# Varying a minibinder against a bacterial lysozyme

The surface this minibinder covered on its target, a bacterial lysozyme, came from two stretches of the chain. One ran from an acidic helix end through a loop and into a pair of strands joined by a proline-bearing turn. The other was a lysine-bearing loop leading into a helix.

Target sequence: MRLDDLGKQFIKDEEGLVLTAYLCPASVWTIGYGNTYYLDNSKVKKGDKITKEQAVKLFESKLGFYENTVSKNIKVELNQNKFNALVSFCYNVGASAFLSSTLLKKVNVNADDELIAKEFSKWIYAKGKVLPVLQARRKREIKLFIR

Starting binder, 94 residues: QKEEDLEILRSLLDGGDDLTVFERMMILQKEAIQIINMLHKGDDEESLEKAQKKFAKLAKIMEKKSSEVYKLSDKAEKEKVFEELVNEVVELLQ

Co-folded model of the target and the binder:
Amino acid sequence: MRLDDLGKQFIKDEEGLVLTAYLCPASVWTIGYGNTYYLDNSKVKKGDKITKEQAVKLFESKLGFYENTVSKNIKVELNQNKFNALVSFCYNVGASAFLSSTLLKKVNVNADDELIAKEFSKWIYAKGKVLPVLQARRKREIKLFIR
Amino acid sequence: QKEEDLEILRSLLDGGDDLTVFERMMILQKEAIQIINMLHKGDDEESLEKAQKKFAKLAKIMEKKSSEVYKLSDKAEKEKVFEELVNEVVELLQ
């Protein structure tokens, strides 16, 4: 499966579009929809600028990895909204965390949507503390999943 | 809504000992970028320009405050700089 236009826009809205390179506090130059590398695997550098069209192309290239990760590891049929929500989750928490998640296990046994929503809701911590920013994102992803 | 988003940013002041100032700064930057994106959501050139202007201002604030925190060794002084950062970012987003 692949994201539809609604799924792509959902993730774009979560990430935000920045056309001039900015430095994160971990000293990594970032541009576009959260990209730190270009298509040729060169690093983003200070002063780099891209167009919206270049940012979308770079986003869609990065997105393919997460689409494939979800698509290859789902063992049940999904509607488009459920696939979109799972790709957003995988994009946010990373492929390794997604692949080892109880969320994925419950999806693959056709668990009820309410049980799967509970698994999304668990991904709200940093170092043992609940982060309201993560709670808000999980709620939006659950809403998409259940739609 | 916007006010709920601003309260989420302010909640990062309550990180305690579990999250470092730098970790909370990374979370703040990512969330502020998302808020700016939603405030200026639109397909038109004017909306895009407004968002990019705010991103440029955010980047300057973040670079200045990151540099200040990097030079400090005292946790209480780092927390004070982080509080100033949160206040400046909230003001930018109003």
């Amino acid at each position: 499966m692949r994201l539809d236009d609604l799924g792509k826009q959902f993730i774009k809205d979560e990430e935000g579009l920045v056309l001039t390179a900015y430095l994160c506090p971990a000293s990594v130059w970032t541009i576009g929809y959260g990209n730190t590398y270009y298509l040729d695997n060169s690093k983003v550098k200070k002063g780099d600028k891209i167009t919206k069209e270049q940012a979308v192309k770079l986003f869609e290239s990065k997105l393919g990895f997460y689409e494939n990760t979800v698509s290859k590891n789902i063992k049940v049929e999904l509607n488009q909204n459920k696939f979109n929500a799972l790709v957003s989750f995988c994009y946010n928490v990373g492929a390794s965390a997604f692949l080892s998640s109880t969320l994925l296990k419950k999806v693959n046994v056709n668990a009820d949507d309410e049980l799967i929503a509970k698994e999304f809701s668990k991904w709200i911590y940093a170092k043992g503390k609940v982060l309201p920013v993560l709670q808000a994102r999980r709620k939006r992803e659950i809403k998409l999943f259940i739609r | 809504q916007k006010e709920e988003d601003l309260e989420i940013l302010r909640s990062l002041l309550d990180g305690g000992d579990d999250l470092t100032v730098f970790e909370r700064m990374m979370i703040l930057q990512k969330e502020a970028i998302q808020i700016i994106n939603m405030l200026h959501k639109g397909d038109d050139e004017e909306s895009l320009e407004k968002a990019q202007k705010k991103f440029a201002k955010l980047a300057k604030i973040m670079e200045k405050k990151s540099s200040e925190v990097y030079k400090l060794s005292d946790k209480a002084e780092k927390e004070k700089v982080f509080e100033e950062l949160v206040n400046e970012v909230v003001e930018l987003l109003q």

The structures here were computed models of the two proteins together, and every binding outcome was predicted from them, with nothing measured. Each mutant was made from, and compared with, the best design so far, called the template.

## Isoleucine in place of Leu48

The predicted effect of isoleucine in place of Leu48 was greatly reduced target engagement. On the binder's third helix, leucine had rested against target Leu19, whereas isoleucine only grazed that residue and target Lys52. Binder Met38 also lost touch with target Asp13. Isoleucine branches closer to the backbone, so shape probably mattered more than greasiness alone.

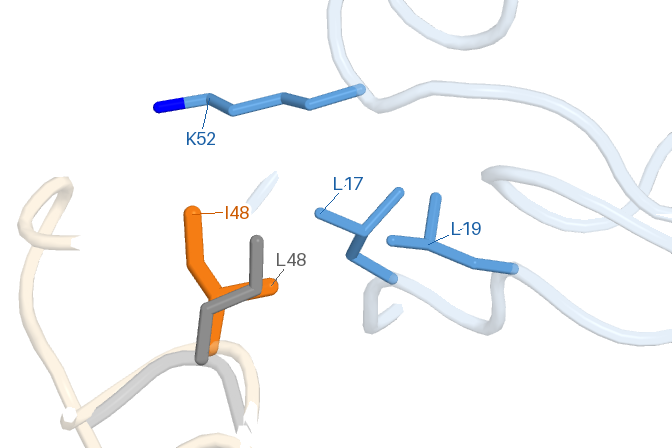
Isoleucine (orange) in place of Leu48 (gray), with target Leu17, Leu19 and Lys52 in blue. Each close-up shows one of several predicted models, with close polar atoms joined by dashes; some don't hold up in repeat predictions, and the text doesn't count them.

## Phenylalanine in place of Leu19

Binding-wise, the mutant with phenylalanine in place of binder Leu19 was predicted to be impaired. This loop residue shifted from target Ala126 and Lys127 to Lys129 and Leu131. Binder Ile27 picked up target Leu131, but binder Ile8 lost target Val133. The rigid ring may have been unable to settle where leucine had, and leucine stayed.

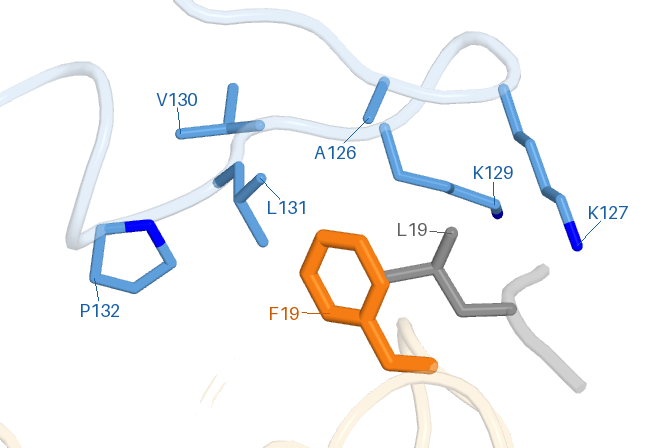
Phenylalanine in place of binder Leu19, with target Ala126, Lys127, Lys129 and Leu131.

## Tryptophan in place of Ser11, isoleucine in place of Gln29

With tryptophan in place of Ser11 and isoleucine in place of Gln29, the modelled complex weakened sharply. On the first helix, tryptophan lay against target Leu131 and Pro132, where serine had only brushed the proline. On the second, isoleucine still met target Tyr22 but could not make glutamine's hydrogen bond to the backbone of target Leu23.

Packing against target Asp13, Glu14 and Ala26 also fell away, despite gains elsewhere. The missing hydrogen bond was a plausible cause, though neither replacement was tested alone.

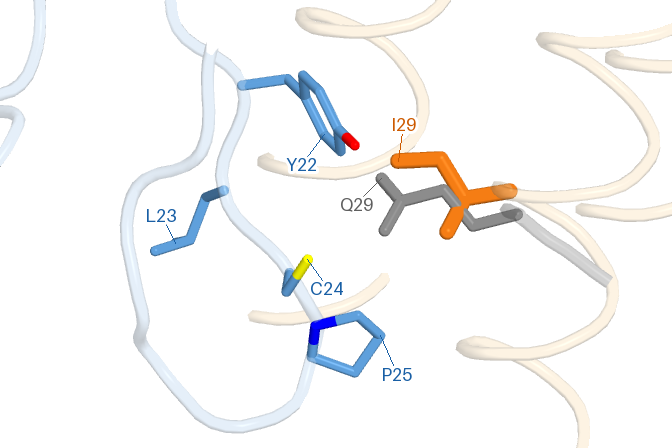
Isoleucine in place of Gln29, with target Tyr22, Leu23, Cys24 and Pro25.

## Asparagine in place of Glu23, valine in place of Gln52

Relative to the template, asparagine in place of Glu23 and valine in place of Gln52 made a far poorer predicted binder. Glu23 had formed a salt bridge with target Lys127, and Gln52 had hydrogen-bonded to the backbone of target Leu17 and Leu19. The mutant could not be placed reliably, so its contacts were unknown. Asparagine lacks the charge and valine the amide, and either loss could have hurt.

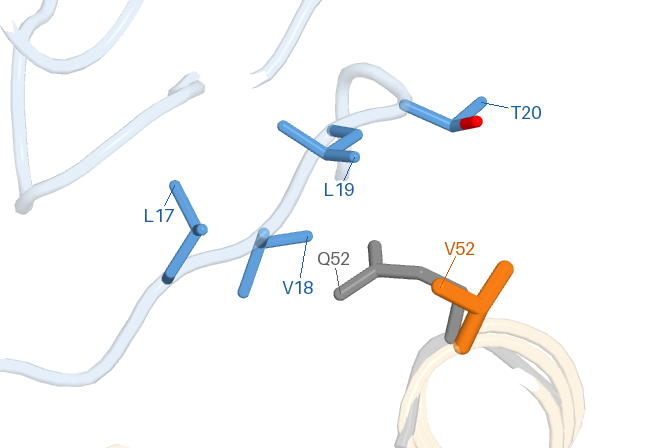
Valine in place of Gln52, laid onto the template's pose, with target Leu17, Val18, Leu19 and Thr20.

## Methionine in place of Gln52

For the mutant with methionine in place of Gln52, the interface was predicted to bind far worse. Methionine found no stable contact, and neighbouring Leu48 on the third helix let go of target Leu19. New polar links from the second helix, including binder Lys30 to target Glu15, did not compensate. Since methionine is close to glutamine in size, this pointed to the amide's hydrogen bonds as the important feature.

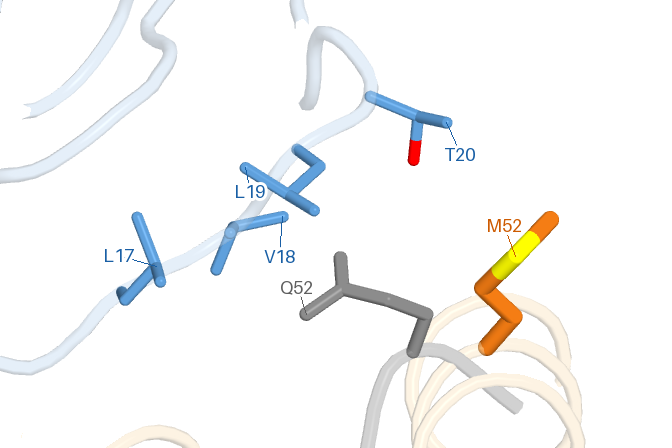
Methionine in place of Gln52, with target Leu17, Val18, Leu19 and Thr20.

## Tryptophan in place of Ser66

Per the model, tryptophan in place of Ser66 probably impaired recognition of the target severely. This third-helix serine had only skimmed target Pro25, and the mutant gave no trustworthy binding arrangement. There may have been too little room for so large a ring.

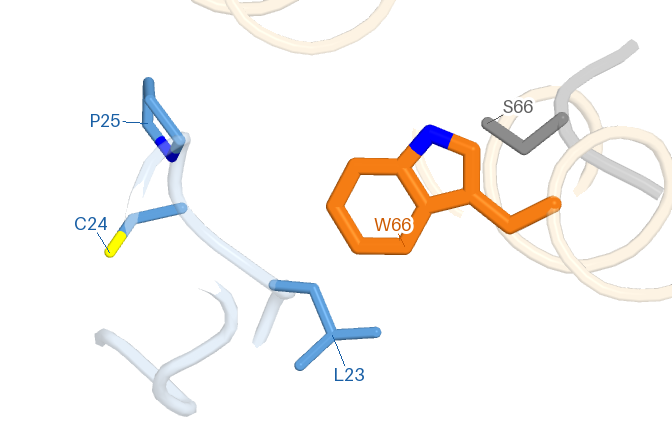
Tryptophan in place of Ser66, with target Leu23, Cys24 and Pro25.

## Aspartate in place of Glu23

The computed effect of aspartate in place of Glu23 was improved target engagement. This second-helix position kept both its packing and its salt bridge with target Lys127. Meanwhile, binder Asp14 gained a salt bridge with target Lys129, and binder Ile27 reached target Leu131. Holding the same charge on a shorter side chain may have seated the target's loop more snugly. This mutant became the template.

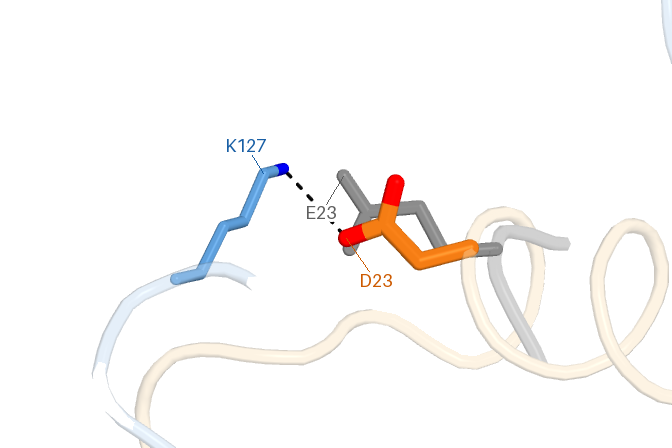
Aspartate in place of Glu23, with target Lys127.

## Tyrosine in place of Phe22

In predicted binding, the mutant with tyrosine in place of Phe22 was badly impaired. From the second helix, phenylalanine had covered target Pro25 and Ala26, but tyrosine scarcely met the proline. Other losses included the salt bridge from binder Asp14 to target Lys129. The added hydroxyl was perhaps too bulky or too polar beside this nonpolar turn.

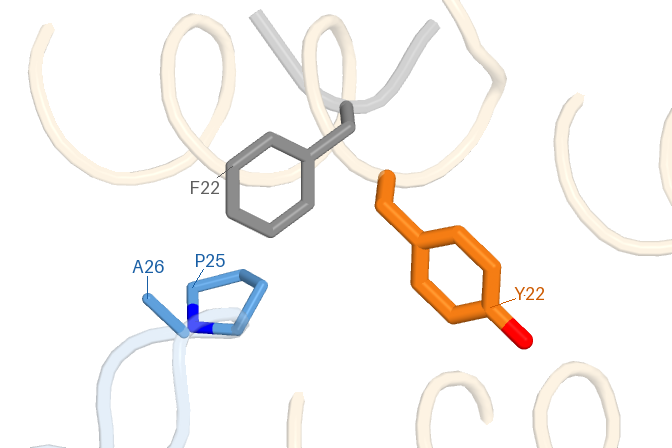
Tyrosine in place of Phe22, with target Pro25 and Ala26.

## Glutamate in place of Ala59

Owing to glutamate in place of Ala59, the complex was predicted to weaken greatly. The alanine, on the third helix, had lightly touched target Tyr22. With no dependable placement of the mutant, contacts could not explain the result, but a longer, charged side chain might have been crowded and shut away from water there.

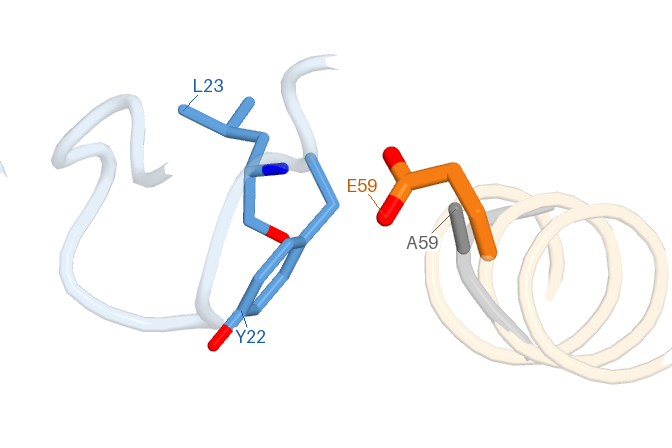
Glutamate in place of Ala59, with target Tyr22 and Leu23.

## Tyrosine in place of Leu19

Compared with the template, tyrosine in place of binder Leu19 gave a much poorer binder in the model. Tyrosine kept target Lys129 and hydrogen-bonded to the backbone of Val130, but left Ala126 and Lys127. Binder Asp14 lost its hydrogen bond and salt bridge to target Lys129, and binder Ile8 lost target Val133. As with phenylalanine, a ring here seemed to disturb the fit along the target's loop.

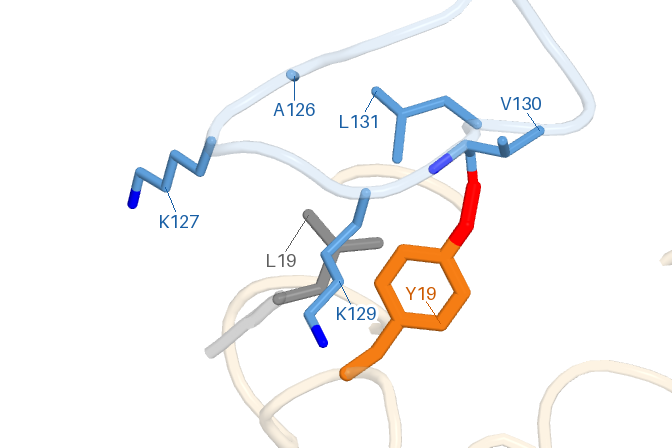
Tyrosine in place of binder Leu19, with target Ala126, Lys127, Lys129 and Val130.

## Tryptophan in place of Asp23

With tryptophan in place of Asp23, the interface was expected to bind much worse. Tryptophan still leaned on target Lys127 but could not pair with its charge. The salt bridges from binder Asp14 to target Lys129 and from binder Lys41 to target Asp13 also disappeared. Packing alone was apparently no substitute for an acid.

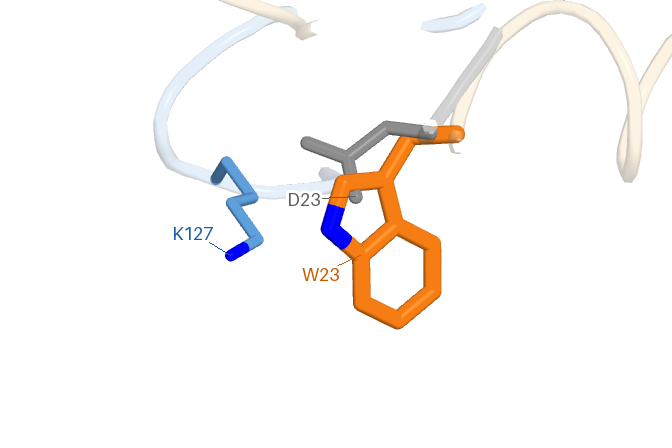
Tryptophan in place of Asp23, with target Lys127.

## Isoleucine in place of Phe22

According to the model, isoleucine in place of Phe22 probably enhanced recognition of the target. Isoleucine gave up target Ala26 but, unlike tyrosine, stayed against Pro25. Binder Tyr70 gained a hydrogen bond to that proline's backbone, while binder Met26 lost target Cys24. A smaller nonpolar side chain may have let the turn settle better. This mutant, still carrying Asp23, became the template.

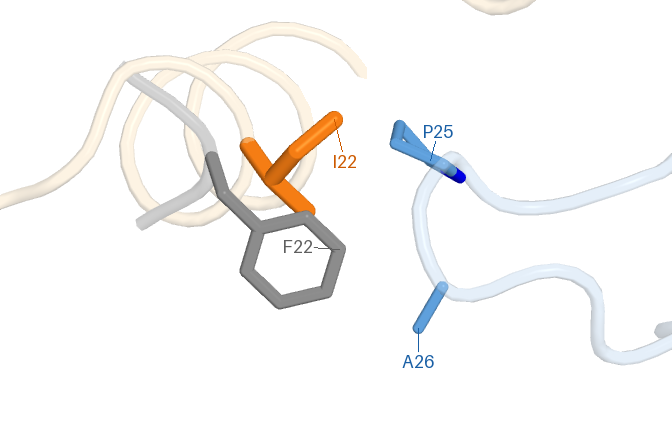
Isoleucine in place of Phe22, with target Pro25 and Ala26.

## Alanine in place of Glu31, leucine in place of Phe55

The joint effect of alanine in place of Glu31 and leucine in place of Phe55 was improved predicted engagement. On the second helix, alanine hardly reached target Val133, which glutamate had rested against. On the third, leucine kept target Val18 but released Leu17. Binder Asn37 now met target Leu17 and hydrogen-bonded to its backbone, and binder Ser11 settled onto target Pro132.

Trimming side chains may have let their neighbours approach, though neither replacement could be credited alone. Both entered the template.

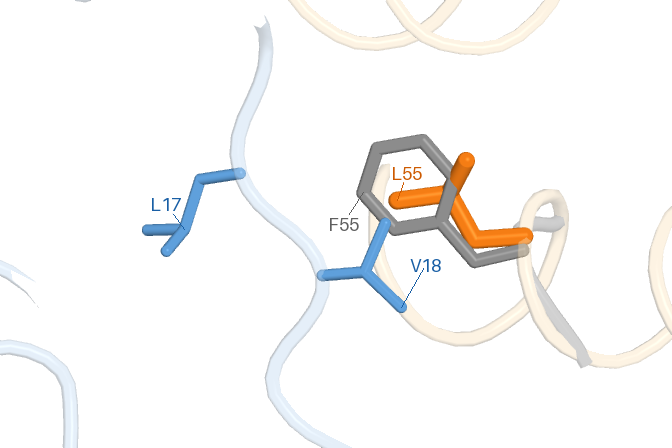
Leucine in place of Phe55, with target Leu17 and Val18.

## Isoleucine in place of Met26

Binding-wise, the mutant with isoleucine in place of Met26 was predicted to be about unchanged. This second-helix residue kept target Pro25 while trading Ala26 for Cys24, seemingly an even exchange of nonpolar contacts. The template kept methionine.

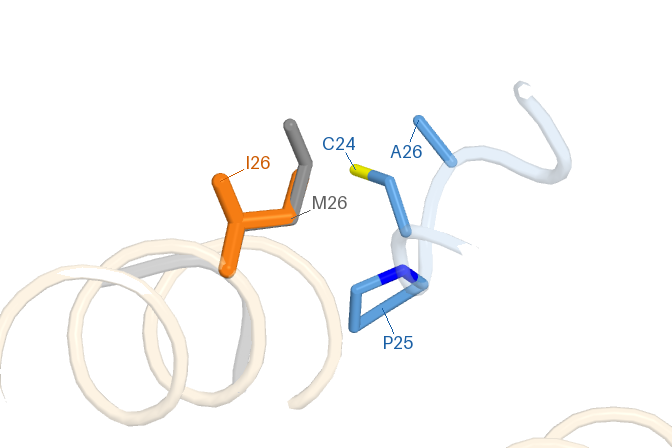
Isoleucine in place of Met26, with target Cys24, Pro25 and Ala26.

## Glutamate in place of Asp23, arginine in place of Gln34

With glutamate in place of Asp23 and arginine in place of Gln34, the modelled complex held about as well as before. Glutamate preserved the salt bridge to target Lys127, though binder Ile27 lost target Leu131. On the second helix, arginine added a salt bridge to target Glu14, which glutamine had simply lain against, but came close to the like charge of target Arg140. Gains and costs may have cancelled, and neither replacement was kept.

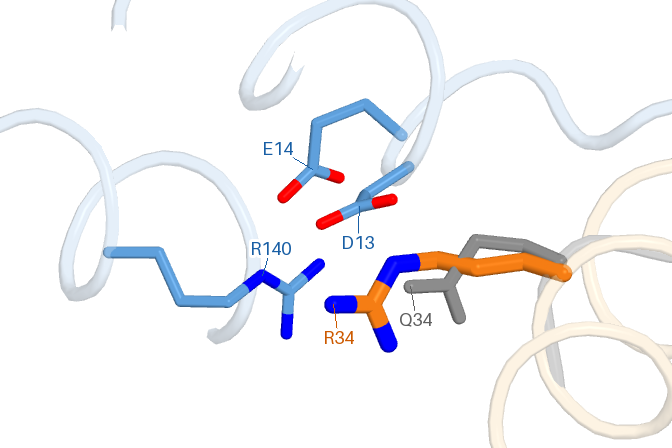
Arginine in place of Gln34, with target Asp13, Glu14 and Arg140.

## The resulting design

The best design overall carried isoleucine in place of Phe22, aspartate in place of Glu23, alanine in place of Glu31 and leucine in place of Phe55. It was predicted to bind far better than the start, and its interface was modelled with confidence.

Final sequence: QKEEDLEILRSLLDGGDDLTVIDRMMILQKAAIQIINMLHKGDDEESLEKAQKKLAKLAKIMEKKSSEVYKLSDKAEKEKVFEELVNEVVELLQ

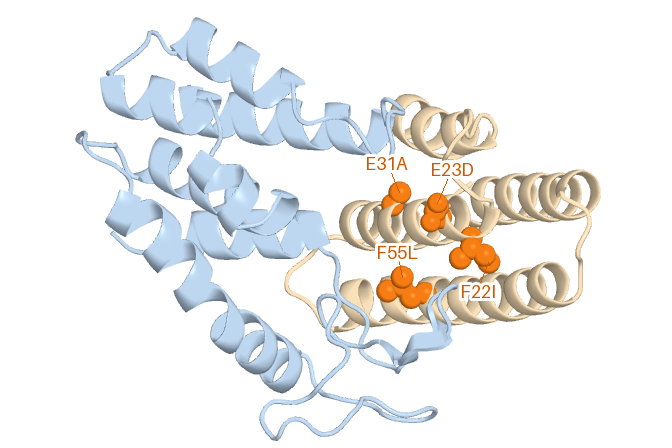
The final complex, with the target pale blue, the binder pale orange and the side chains that differ from the start as orange spheres.

## What this target wanted from a binder

The predictions favored amides facing the target's exposed backbone. Binder Gln52, at target Leu17 and Leu19, was the clearest case, while support for Gln29 and Asn37 was less direct. Facing target Lys127, they favored an acid at binder position 23, with aspartate ahead of glutamate when compared alone. Binder Asp14 supplied a matching charge for target Lys129.

At nonpolar sites, they favored medium-sized aliphatic side chains on the binder: Leu19 against the lysine-bearing loop, Ile22 and either methionine or isoleucine at 26 against target Pro25, and Leu48 against target Leu19. Binder Ala31 and Leu55 were favored as a pair.

They argued against aromatic rings at binder position 19, tyrosine at 22, tryptophan at 23, isoleucine at 48 and loss of the amide at 52. Positions 59 and 66 were best left small, even though both made only light contact with the target.